Mutating an antibody Fv against an Rrf2 family regulator

The target was a bacterial Rrf2 family transcriptional regulator: MFRLSKQADYAIQLLHRLSSLDKNKALSLRTFSDESNISFLFLQRIARELKQAKMIESKQGVQGGYFLIKKYADISLMDVIKAIDKPVFAPCVIDEKTCKLIHTCTTKAGIERVQKKMIALLKATPIAGLTS

The starting Fv, with heavy (HC) and light (LC) chains each numbered sequentially: VH: DVQLQESGPSLVKPSQTLSLTCSVTGDSVTRNEWSWIRKFPGNRLEYMGYVNRKGKTEYNPSLKSRISITRDTSKNQYYLDLNSVTTEDTATYYCANAYLDYWGQGTLVTVSA VL: DIVLTQSPATLSVTPGNSVSLSCRASQSVDKRLHWYQQKSHESPRLLIKYAYVLESGIPSRFRGRGRGTRFRLSINSVETEDFGMYFCQQDNKFPETFGGGTKLEIK

Predicted starting complex, target first:
């Protein structure tokens, strides 16, 4: 069964919440932490990664916080996984045994073809379709 | 792709109400925020107001008593009504999404006796 | 309302040269300053959003910078299709406002 990392799941939840903001508004991570029961420190890390990936930006001041700078409809599942998990083999849950089996000469080309198809699927999957 | 198209009269007499329609395709009028902007002769742009996803409006104070923005979800359209127009309301009128990255092609409205 | 002052009003340039356009806000708009191009008989076209983020499909010769009250749009090696009007716009505080524009014309 395919599973997102905890961090990627929380990132999608944050991006979804930011997509619901009224024009000119920003969301503090404290407010979202209270709404979601996700740790504030965890959200700080997630927000830093999403900002580095140019999906969100910060606003300074009393009404400060975060807001989307990439249209929510244009954010793919692959965009989030890449920003948060920085995978060699997205979107897998990887253990050491599975990686060792993938490197056998007999099956490597076949596994790479499957991996390319999985990446293409994730790129074609907007997160907006998962949260509506 | 989101497409916006203005329609309405090109000539309106002073003191009348200017009424314009924006037809939206490629998005639902209820899932986004939509705005009206006008460009006067001499290239001055003015943001007139918007309607949010909940149907609430906010208007430029310069137009507050004269402007109304409404929408019709069944037709996927939103509208501008500007009351008591004068020749100073002559402009090219644009519909756009609230983030101003999708614009209609604009329609020139002349207010003249 | 936040007043955006653009300068110069007109900028004459020979294609191939670089230019810089200025936009100044009467109060801070943080990074919520956007740049538009409008050619004759066309609708405004978004170039730069949030001071520095290049809109999809816009050539990399366009570059925005600034924060707060002072902003610039740079065009490296101006091409013939770049001539037209340029507007800055803020959406930090309602009502949103536009600058008076800079006309970029061939020298």

All structures and changes in binding here were computed, not measured.

The first design combined LC p.Asp91Gly and p.Glu96Asp in CDR-L3. Asp91 had grazed target Lys23 and Asn24, while Glu96 formed a salt bridge with Lys23. Predicted affinity improved, making this the current lead. Asp96 kept the bridge, LC Arg32 gained hydrogen bonds to the backbone of target Asn24 and Lys25, and HC Tyr99 met Lys23, although HC Asp101 lost its bridge to target Lys71. Smaller side chains may have let the target loop settle closer, but neither mutation was tested alone.

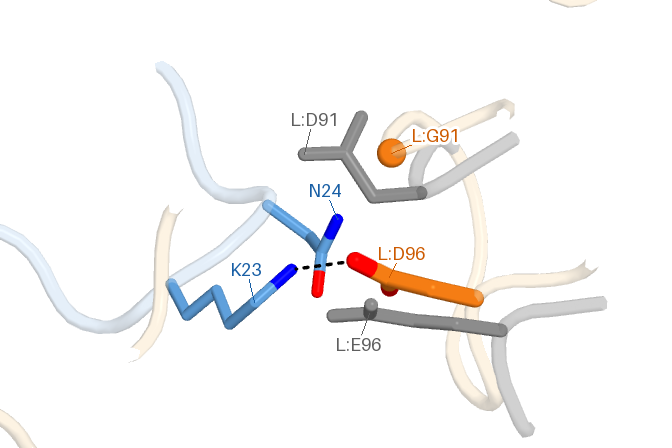
LC p.Asp91Gly and p.Glu96Asp by target Lys23 and Asn24, with old side chains gray, new ones orange and target residues blue. Here and below, any dashes link polar atoms that lie close in one sampled model; some don't hold up in repeat predictions, and the text doesn't count them.

Design 2 paired HC p.Asp101Gly with LC p.Lys31Trp. Asp101 in CDR-H3 had rested against target Lys71, and Lys31 in CDR-L1 was salt-bridged to target Glu57. The modelled interaction lost much of its strength against the current lead. No reliable binding pose emerged, so contacts could not show whether the lost charges or the bulky tryptophan mattered more.

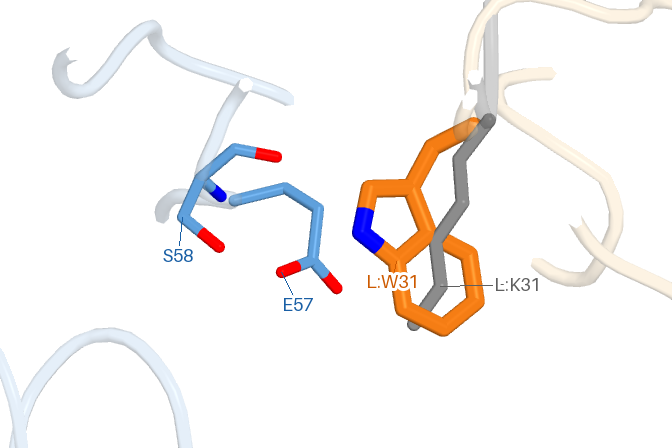
LC p.Lys31Trp by target Glu57 and Ser58.

Design 3 made LC p.Asn92Asp, at a CDR-L3 residue that hydrogen-bonded to target Lys59. The mutation was predicted to strengthen binding and was carried forward. Asp92 lay against Lys59 and formed a salt bridge with it. Aspartate adds negative charge with almost no change in shape, which probably suited a lysine that also had the positive LC Arg32 nearby.

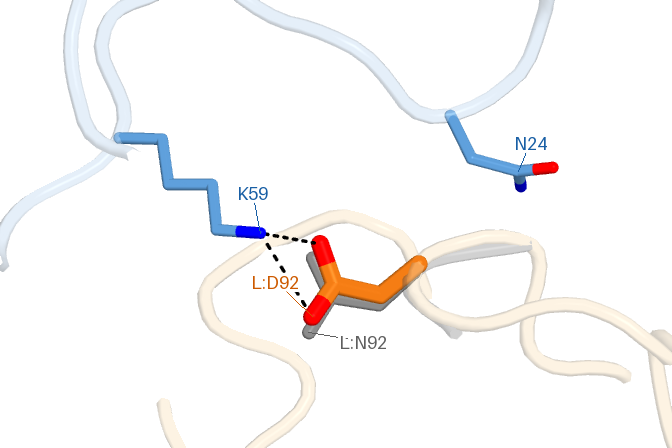
LC p.Asn92Asp by target Asn24 and Lys59.

Design 4 changed CDR-L2 with LC p.Tyr50Arg and p.Tyr52Gly. Tyr50 had covered target Phe67 and Ile69, and Tyr52 hydrogen-bonded to Glu57. Computed affinity fell, and the pair was dropped. Arg50 kept only Ile69, Gly52 made no lasting contact, and LC Lys31 lost Glu57 too. Either removing an aromatic ring from the hydrophobic patch or loosening the hold on Glu57 could explain it.

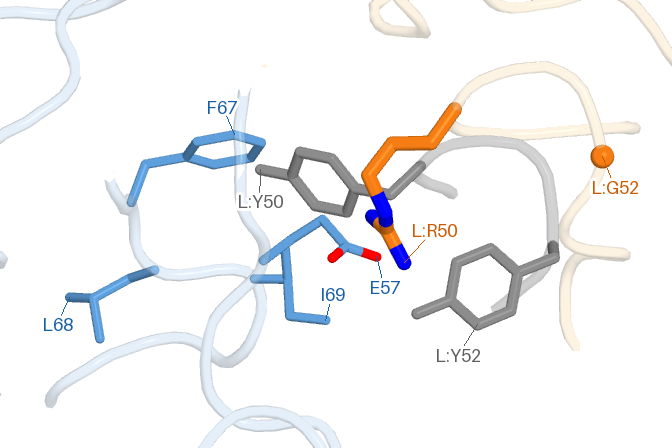
LC p.Tyr50Arg and p.Tyr52Gly by target Glu57, Phe67, Leu68 and Ile69.

Design 5 carried HC p.Arg53Lys and p.Lys56Gly in CDR-H2. Arg53 had hydrogen-bonded to the backbone of target Ser19, while Lys56 had no stable contact. The predicted interaction kept about the strength of the current lead, which stayed in place. Lys53 only brushed Ser19 and Gly56 remained uninvolved, suggesting that this edge contributed little.

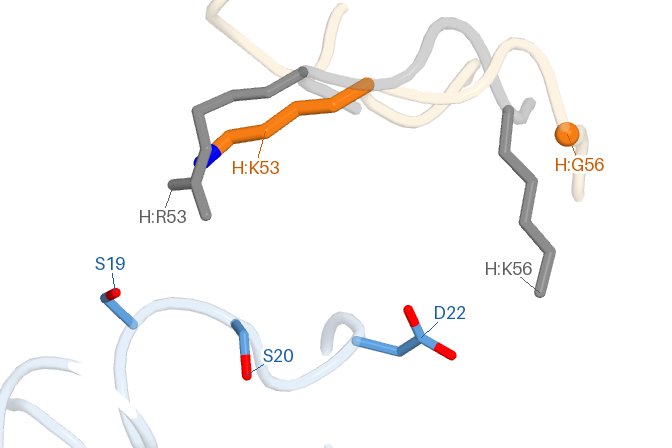
HC p.Arg53Lys and p.Lys56Gly by target Ser19, Ser20 and Asp22.

Design 6 introduced LC p.Asp30Trp and p.Asp92Tyr. Both aspartates had touched target Lys59, with Asp92 making the salt bridge and Asp30, in CDR-L1, also hydrogen-bonding to the Gln60 backbone. The pair weakened predicted binding sharply and was discarded. Both rings still contacted Lys59, but those polar bonds were gone, as was the bond from LC Arg32 to Asn24. Aromatic bulk was apparently a poor substitute for negative charge here.

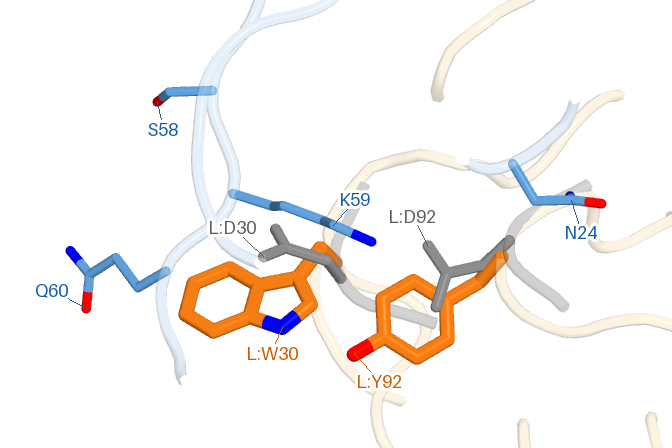
LC p.Asp30Trp and p.Asp92Tyr by target Asn24, Ser58, Lys59 and Gln60.

Design 7 combined HC p.Tyr50Ser with LC p.Asp92Ser. The CDR-H2 tyrosine had leaned on target Lys23, and Asp92 was paired with Lys59. Expected affinity was greatly reduced, so neither was kept. The model found no trustworthy pose. Serine offers neither a broad ring nor a charge, so support for both lysines may have gone at once.

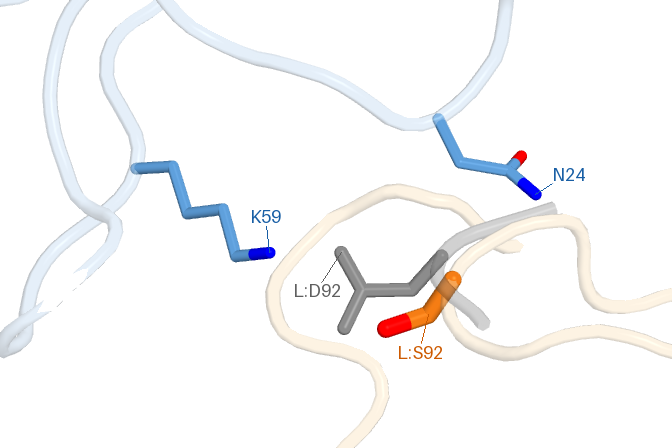
LC p.Asp92Ser by target Asn24 and Lys59.

Design 8 tested LC p.Phe94Asn alone, at a CDR-L3 residue that just skimmed target Asn24. The modelled interaction held roughly level with the current lead and did not replace it. Asn94 was equally marginal, so the ring seemed dispensable. A hydrogen bond from the LC Gly91 backbone to Asn24 disappeared, while HC Tyr102 gained one to target Lys71.

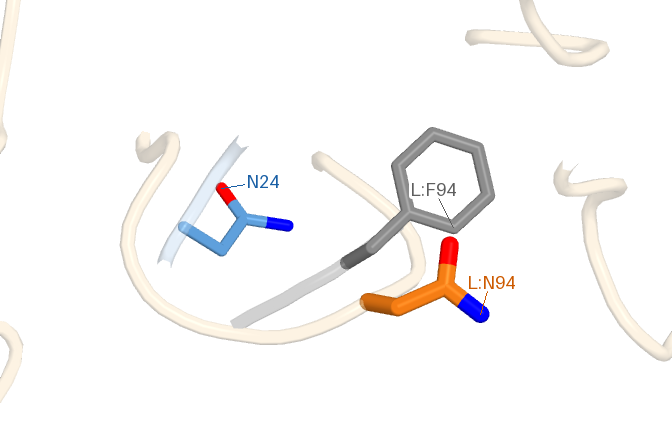
LC p.Phe94Asn by target Asn24.

Design 9 brought LC p.Arg32Lys together with p.Gly91Pro. Arg32 in CDR-L1 had bonded to the backbone of target Asn24 and Lys25 and pressed against Asn24 and Phe67, while the Gly91 backbone bonded to Asn24. The mutations were predicted to weaken binding severely and were rejected. Lys32 still reached Phe67, but these hydrogen bonds all vanished. Lysine cannot reproduce arginine's spread of donors, and proline has no backbone NH and restricts the loop, so either could have contributed.

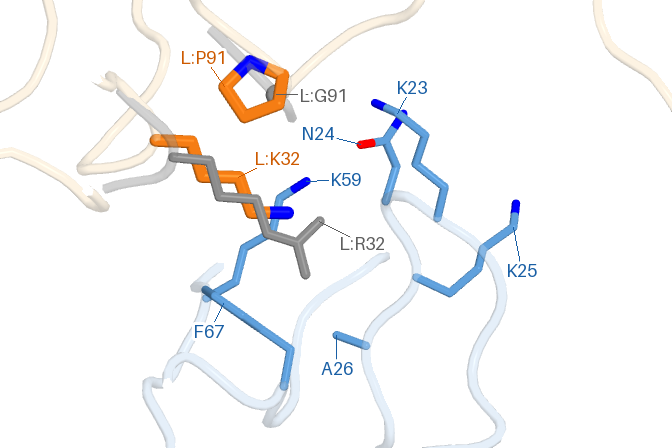
LC p.Arg32Lys and p.Gly91Pro by target Lys23, Asn24, Lys25, Ala26, Lys59 and Phe67.

Design 10 restored two starting residues through LC p.Gly91Asp and p.Asp96Glu. Gly91 had its backbone bond to target Asn24, and Asp96 its bridge to Lys23. Predicted affinity dropped steeply, leaving the current lead in place. Glu96 still made the bridge, but Asp91 hardly met Asn24, and LC Arg32 and Asp30 lost bonds to the backbone of Asn24 and Gln60, respectively. As in the first design, the smaller pair seemed to let neighboring residues fit better.

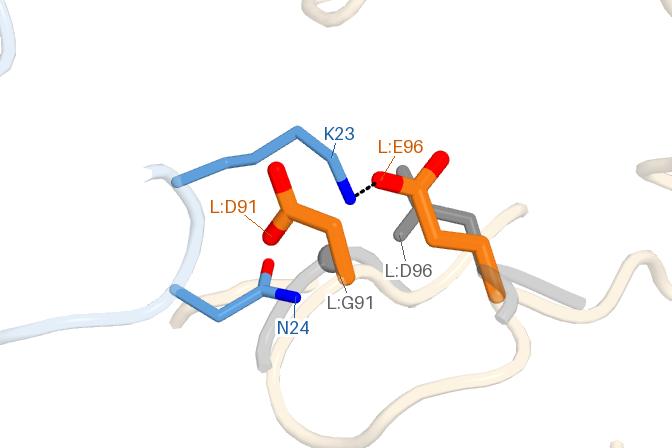
LC p.Gly91Asp and p.Asp96Glu by target Lys23 and Asn24.

Design 11 joined LC p.Lys31Tyr to p.Phe94Asn. Lys31 had bridged to target Glu57 but also sat near the like-charged target Lys51, and Phe94 lightly touched Asn24. The computed interaction gained strength, and this became the current lead. Tyr31 lay against Glu57 without a salt bridge, and Asn94 stayed peripheral. Since p.Phe94Asn alone had been neutral, the tyrosine probably supplied the gain by keeping contact while removing repulsion from Lys51.

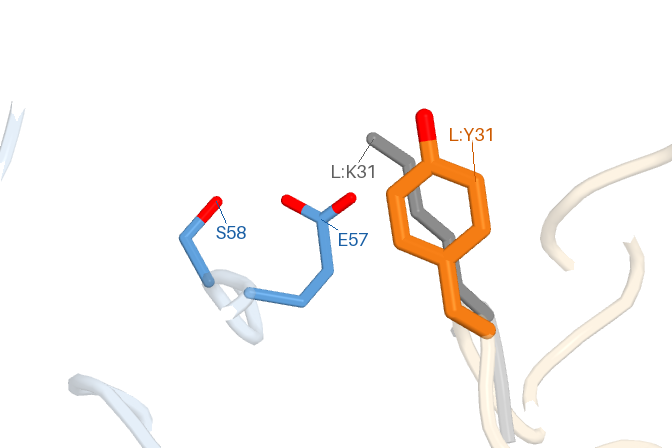
LC p.Lys31Tyr by target Glu57 and Ser58.

Design 12 used LC p.Asp30Glu and p.Gly91Asn. Asp30 had contacted target Lys59 and the Gln60 backbone, while Gly91 now only grazed Lys23 and Asn24. The pair weakened modelled binding and was set aside. Glu30 kept Lys59 but lost the Gln60 bond, and LC framework residue Arg67 let go of target Ser58 and Gln60. The longer acid may have fitted poorly, though Asn91, which added no contact, could also have crowded its loop.

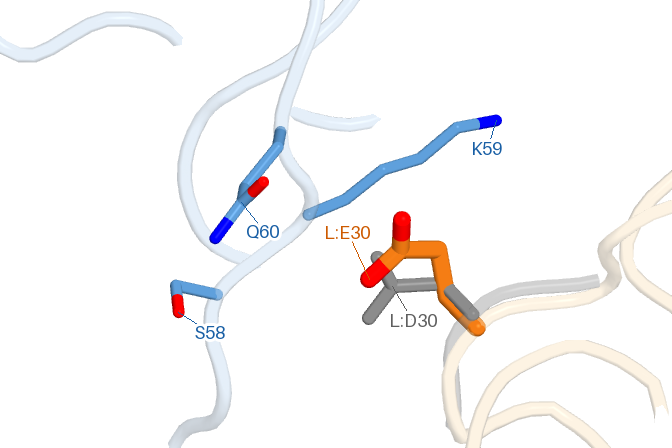
LC p.Asp30Glu by target Ser58, Lys59 and Gln60.

Design 13 made only LC p.Arg32Pro, replacing the side chain that engaged target Asn24, Lys25 and Phe67. Predicted affinity was much lower, and the arginine stayed. Pro32 had no sustained contact, and LC Asp30 and Arg67 also lost bonds to the target backbone. Arg32 looked like an anchor, although proline may additionally have distorted CDR-L1.

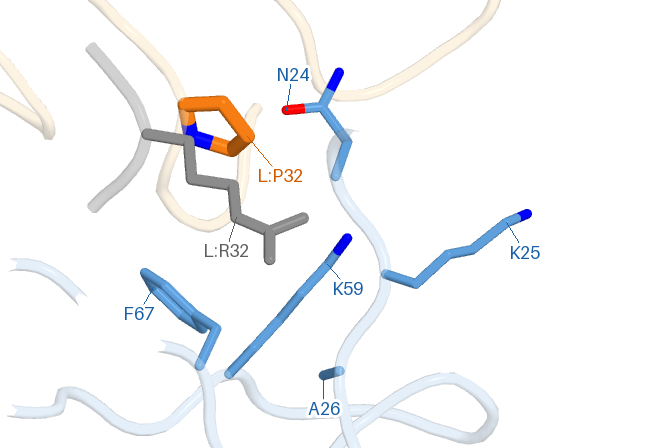
LC p.Arg32Pro by target Asn24, Lys25, Ala26, Lys59 and Phe67.

Design 14 isolated HC p.Arg53Lys, at the residue bonded to the backbone of target Ser19. The modelled interaction was about as strong as that of the current lead, which was retained. Lys53 made no persistent contact, again suggesting that the Ser19 bond was worth little.

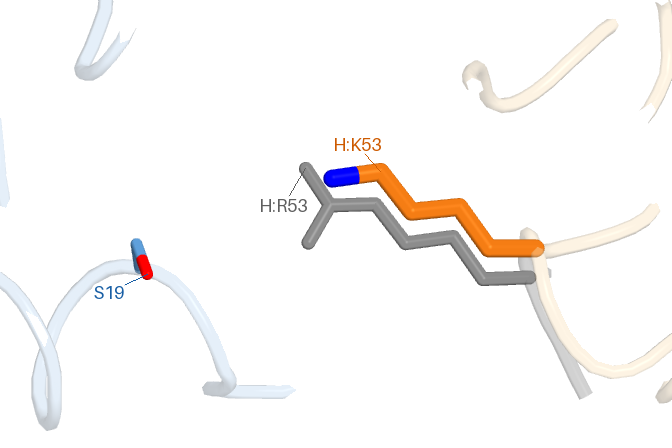
HC p.Arg53Lys by target Ser19.

Design 15 paired HC p.Ala98Thr with LC p.Asp92Tyr. Ala98 in CDR-H3 had sat against target Lys23, and Asp92 bridged to Lys59. The mutations greatly weakened predicted binding and were not kept. Both new residues touched the same lysines, but the bridge was gone, HC Tyr99 left Lys23, and LC Arg32 lost its bond to Asn24. The missing charge was a likely cause, with crowding by threonine also possible.

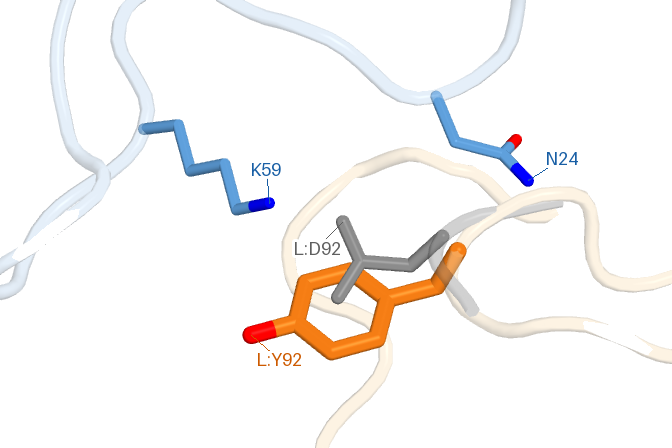
LC p.Asp92Tyr by target Asn24 and Lys59.

Design 16 combined HC p.Arg53Lys with LC p.Asp92Arg, changing the partners of target Ser19 and Lys59. Computed affinity was far below that of the current lead, and both were dropped. Lys53 again lacked a stable contact, while Arg92 put positive charge against Lys59. Because p.Arg53Lys alone had been neutral, turning that attraction into repulsion most likely caused the loss.

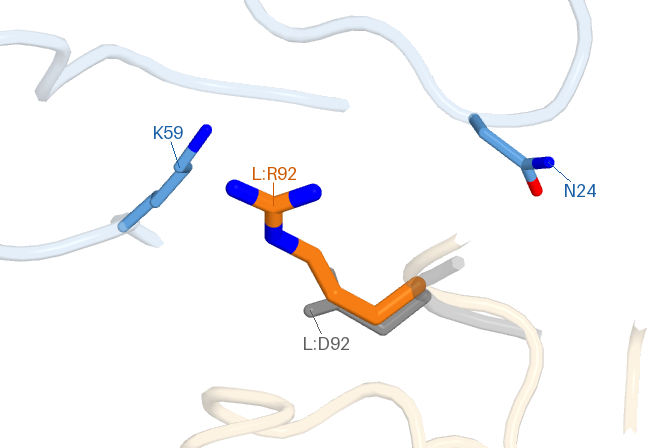
LC p.Asp92Arg by target Asn24 and Lys59.

Design 17 carried HC p.Arg53His and LC p.Gly91Pro. Arg53 had bonded to target Ser19, and Gly91 lay at the fringe of Lys23 and Asn24. The predicted interaction lost strength against the current lead, so the pair was rejected. His53 made no lasting contact and Pro91 remained marginal. The contacts did not explain the drop well, but since losing the Ser19 bond had been tolerated, a stiffened CDR-L3 was the likelier cause.

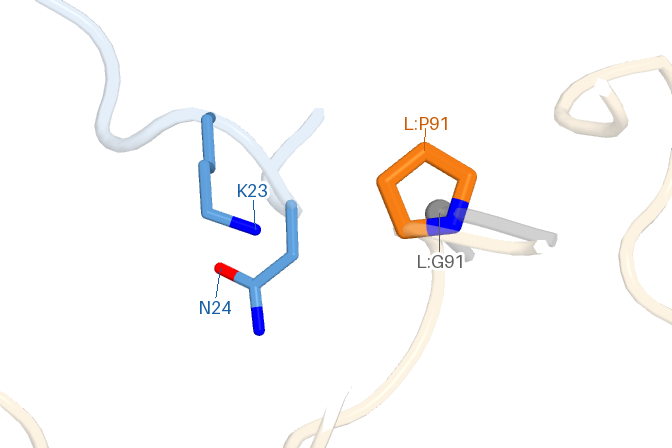
LC p.Gly91Pro by target Lys23 and Asn24.

The best overall was design 11, with a confidently modelled interface and much stronger predicted binding than the start. It carried LC p.Lys31Tyr, p.Asp91Gly, p.Asn92Asp, p.Phe94Asn and p.Glu96Asp, with HC unchanged.

Its sequence: VH: DVQLQESGPSLVKPSQTLSLTCSVTGDSVTRNEWSWIRKFPGNRLEYMGYVNRKGKTEYNPSLKSRISITRDTSKNQYYLDLNSVTTEDTATYYCANAYLDYWGQGTLVTVSA VL: DIVLTQSPATLSVTPGNSVSLSCRASQSVDYRLHWYQQKSHESPRLLIKYAYVLESGIPSRFRGRGRGTRFRLSINSVETEDFGMYFCQQGDKNPDTFGGGTKLEIK

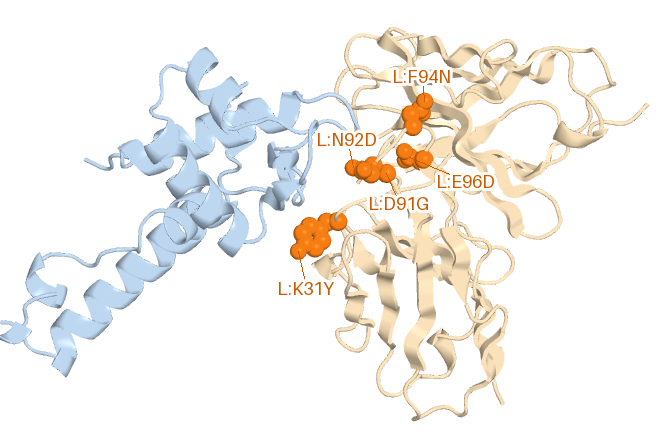
The whole final complex, with the target pale blue, the binder pale orange and side chains that differ from the start as orange spheres.

For this target, the predictions favor short acids beside its lysines: most clearly LC Asp92 for Lys59, and also LC Asp96 for Lys23 and LC Asp30 by Lys59 and Gln60. They favor arginine at LC 32 to hold the Asn24 and Lys25 backbone and contact Phe67, tyrosine at LC 31 against Glu57, and glycine at LC 91, probably for room or flexibility. LC Tyr50 over Phe67 and Ile69, LC Tyr52 at Glu57, HC Tyr50 and Ala98 around Lys23, and HC Asp101 at Lys71 look worth keeping, although each was changed only alongside another mutation.

The predictions argue against positive or uncharged replacements for LC Asp92, proline at LC 32 and, less certainly, larger residues at LC 30 and 91. HC 53, HC 56 and LC 94 tolerated the limited alternatives in designs 5, 8 and 14, and appear to offer the most freedom.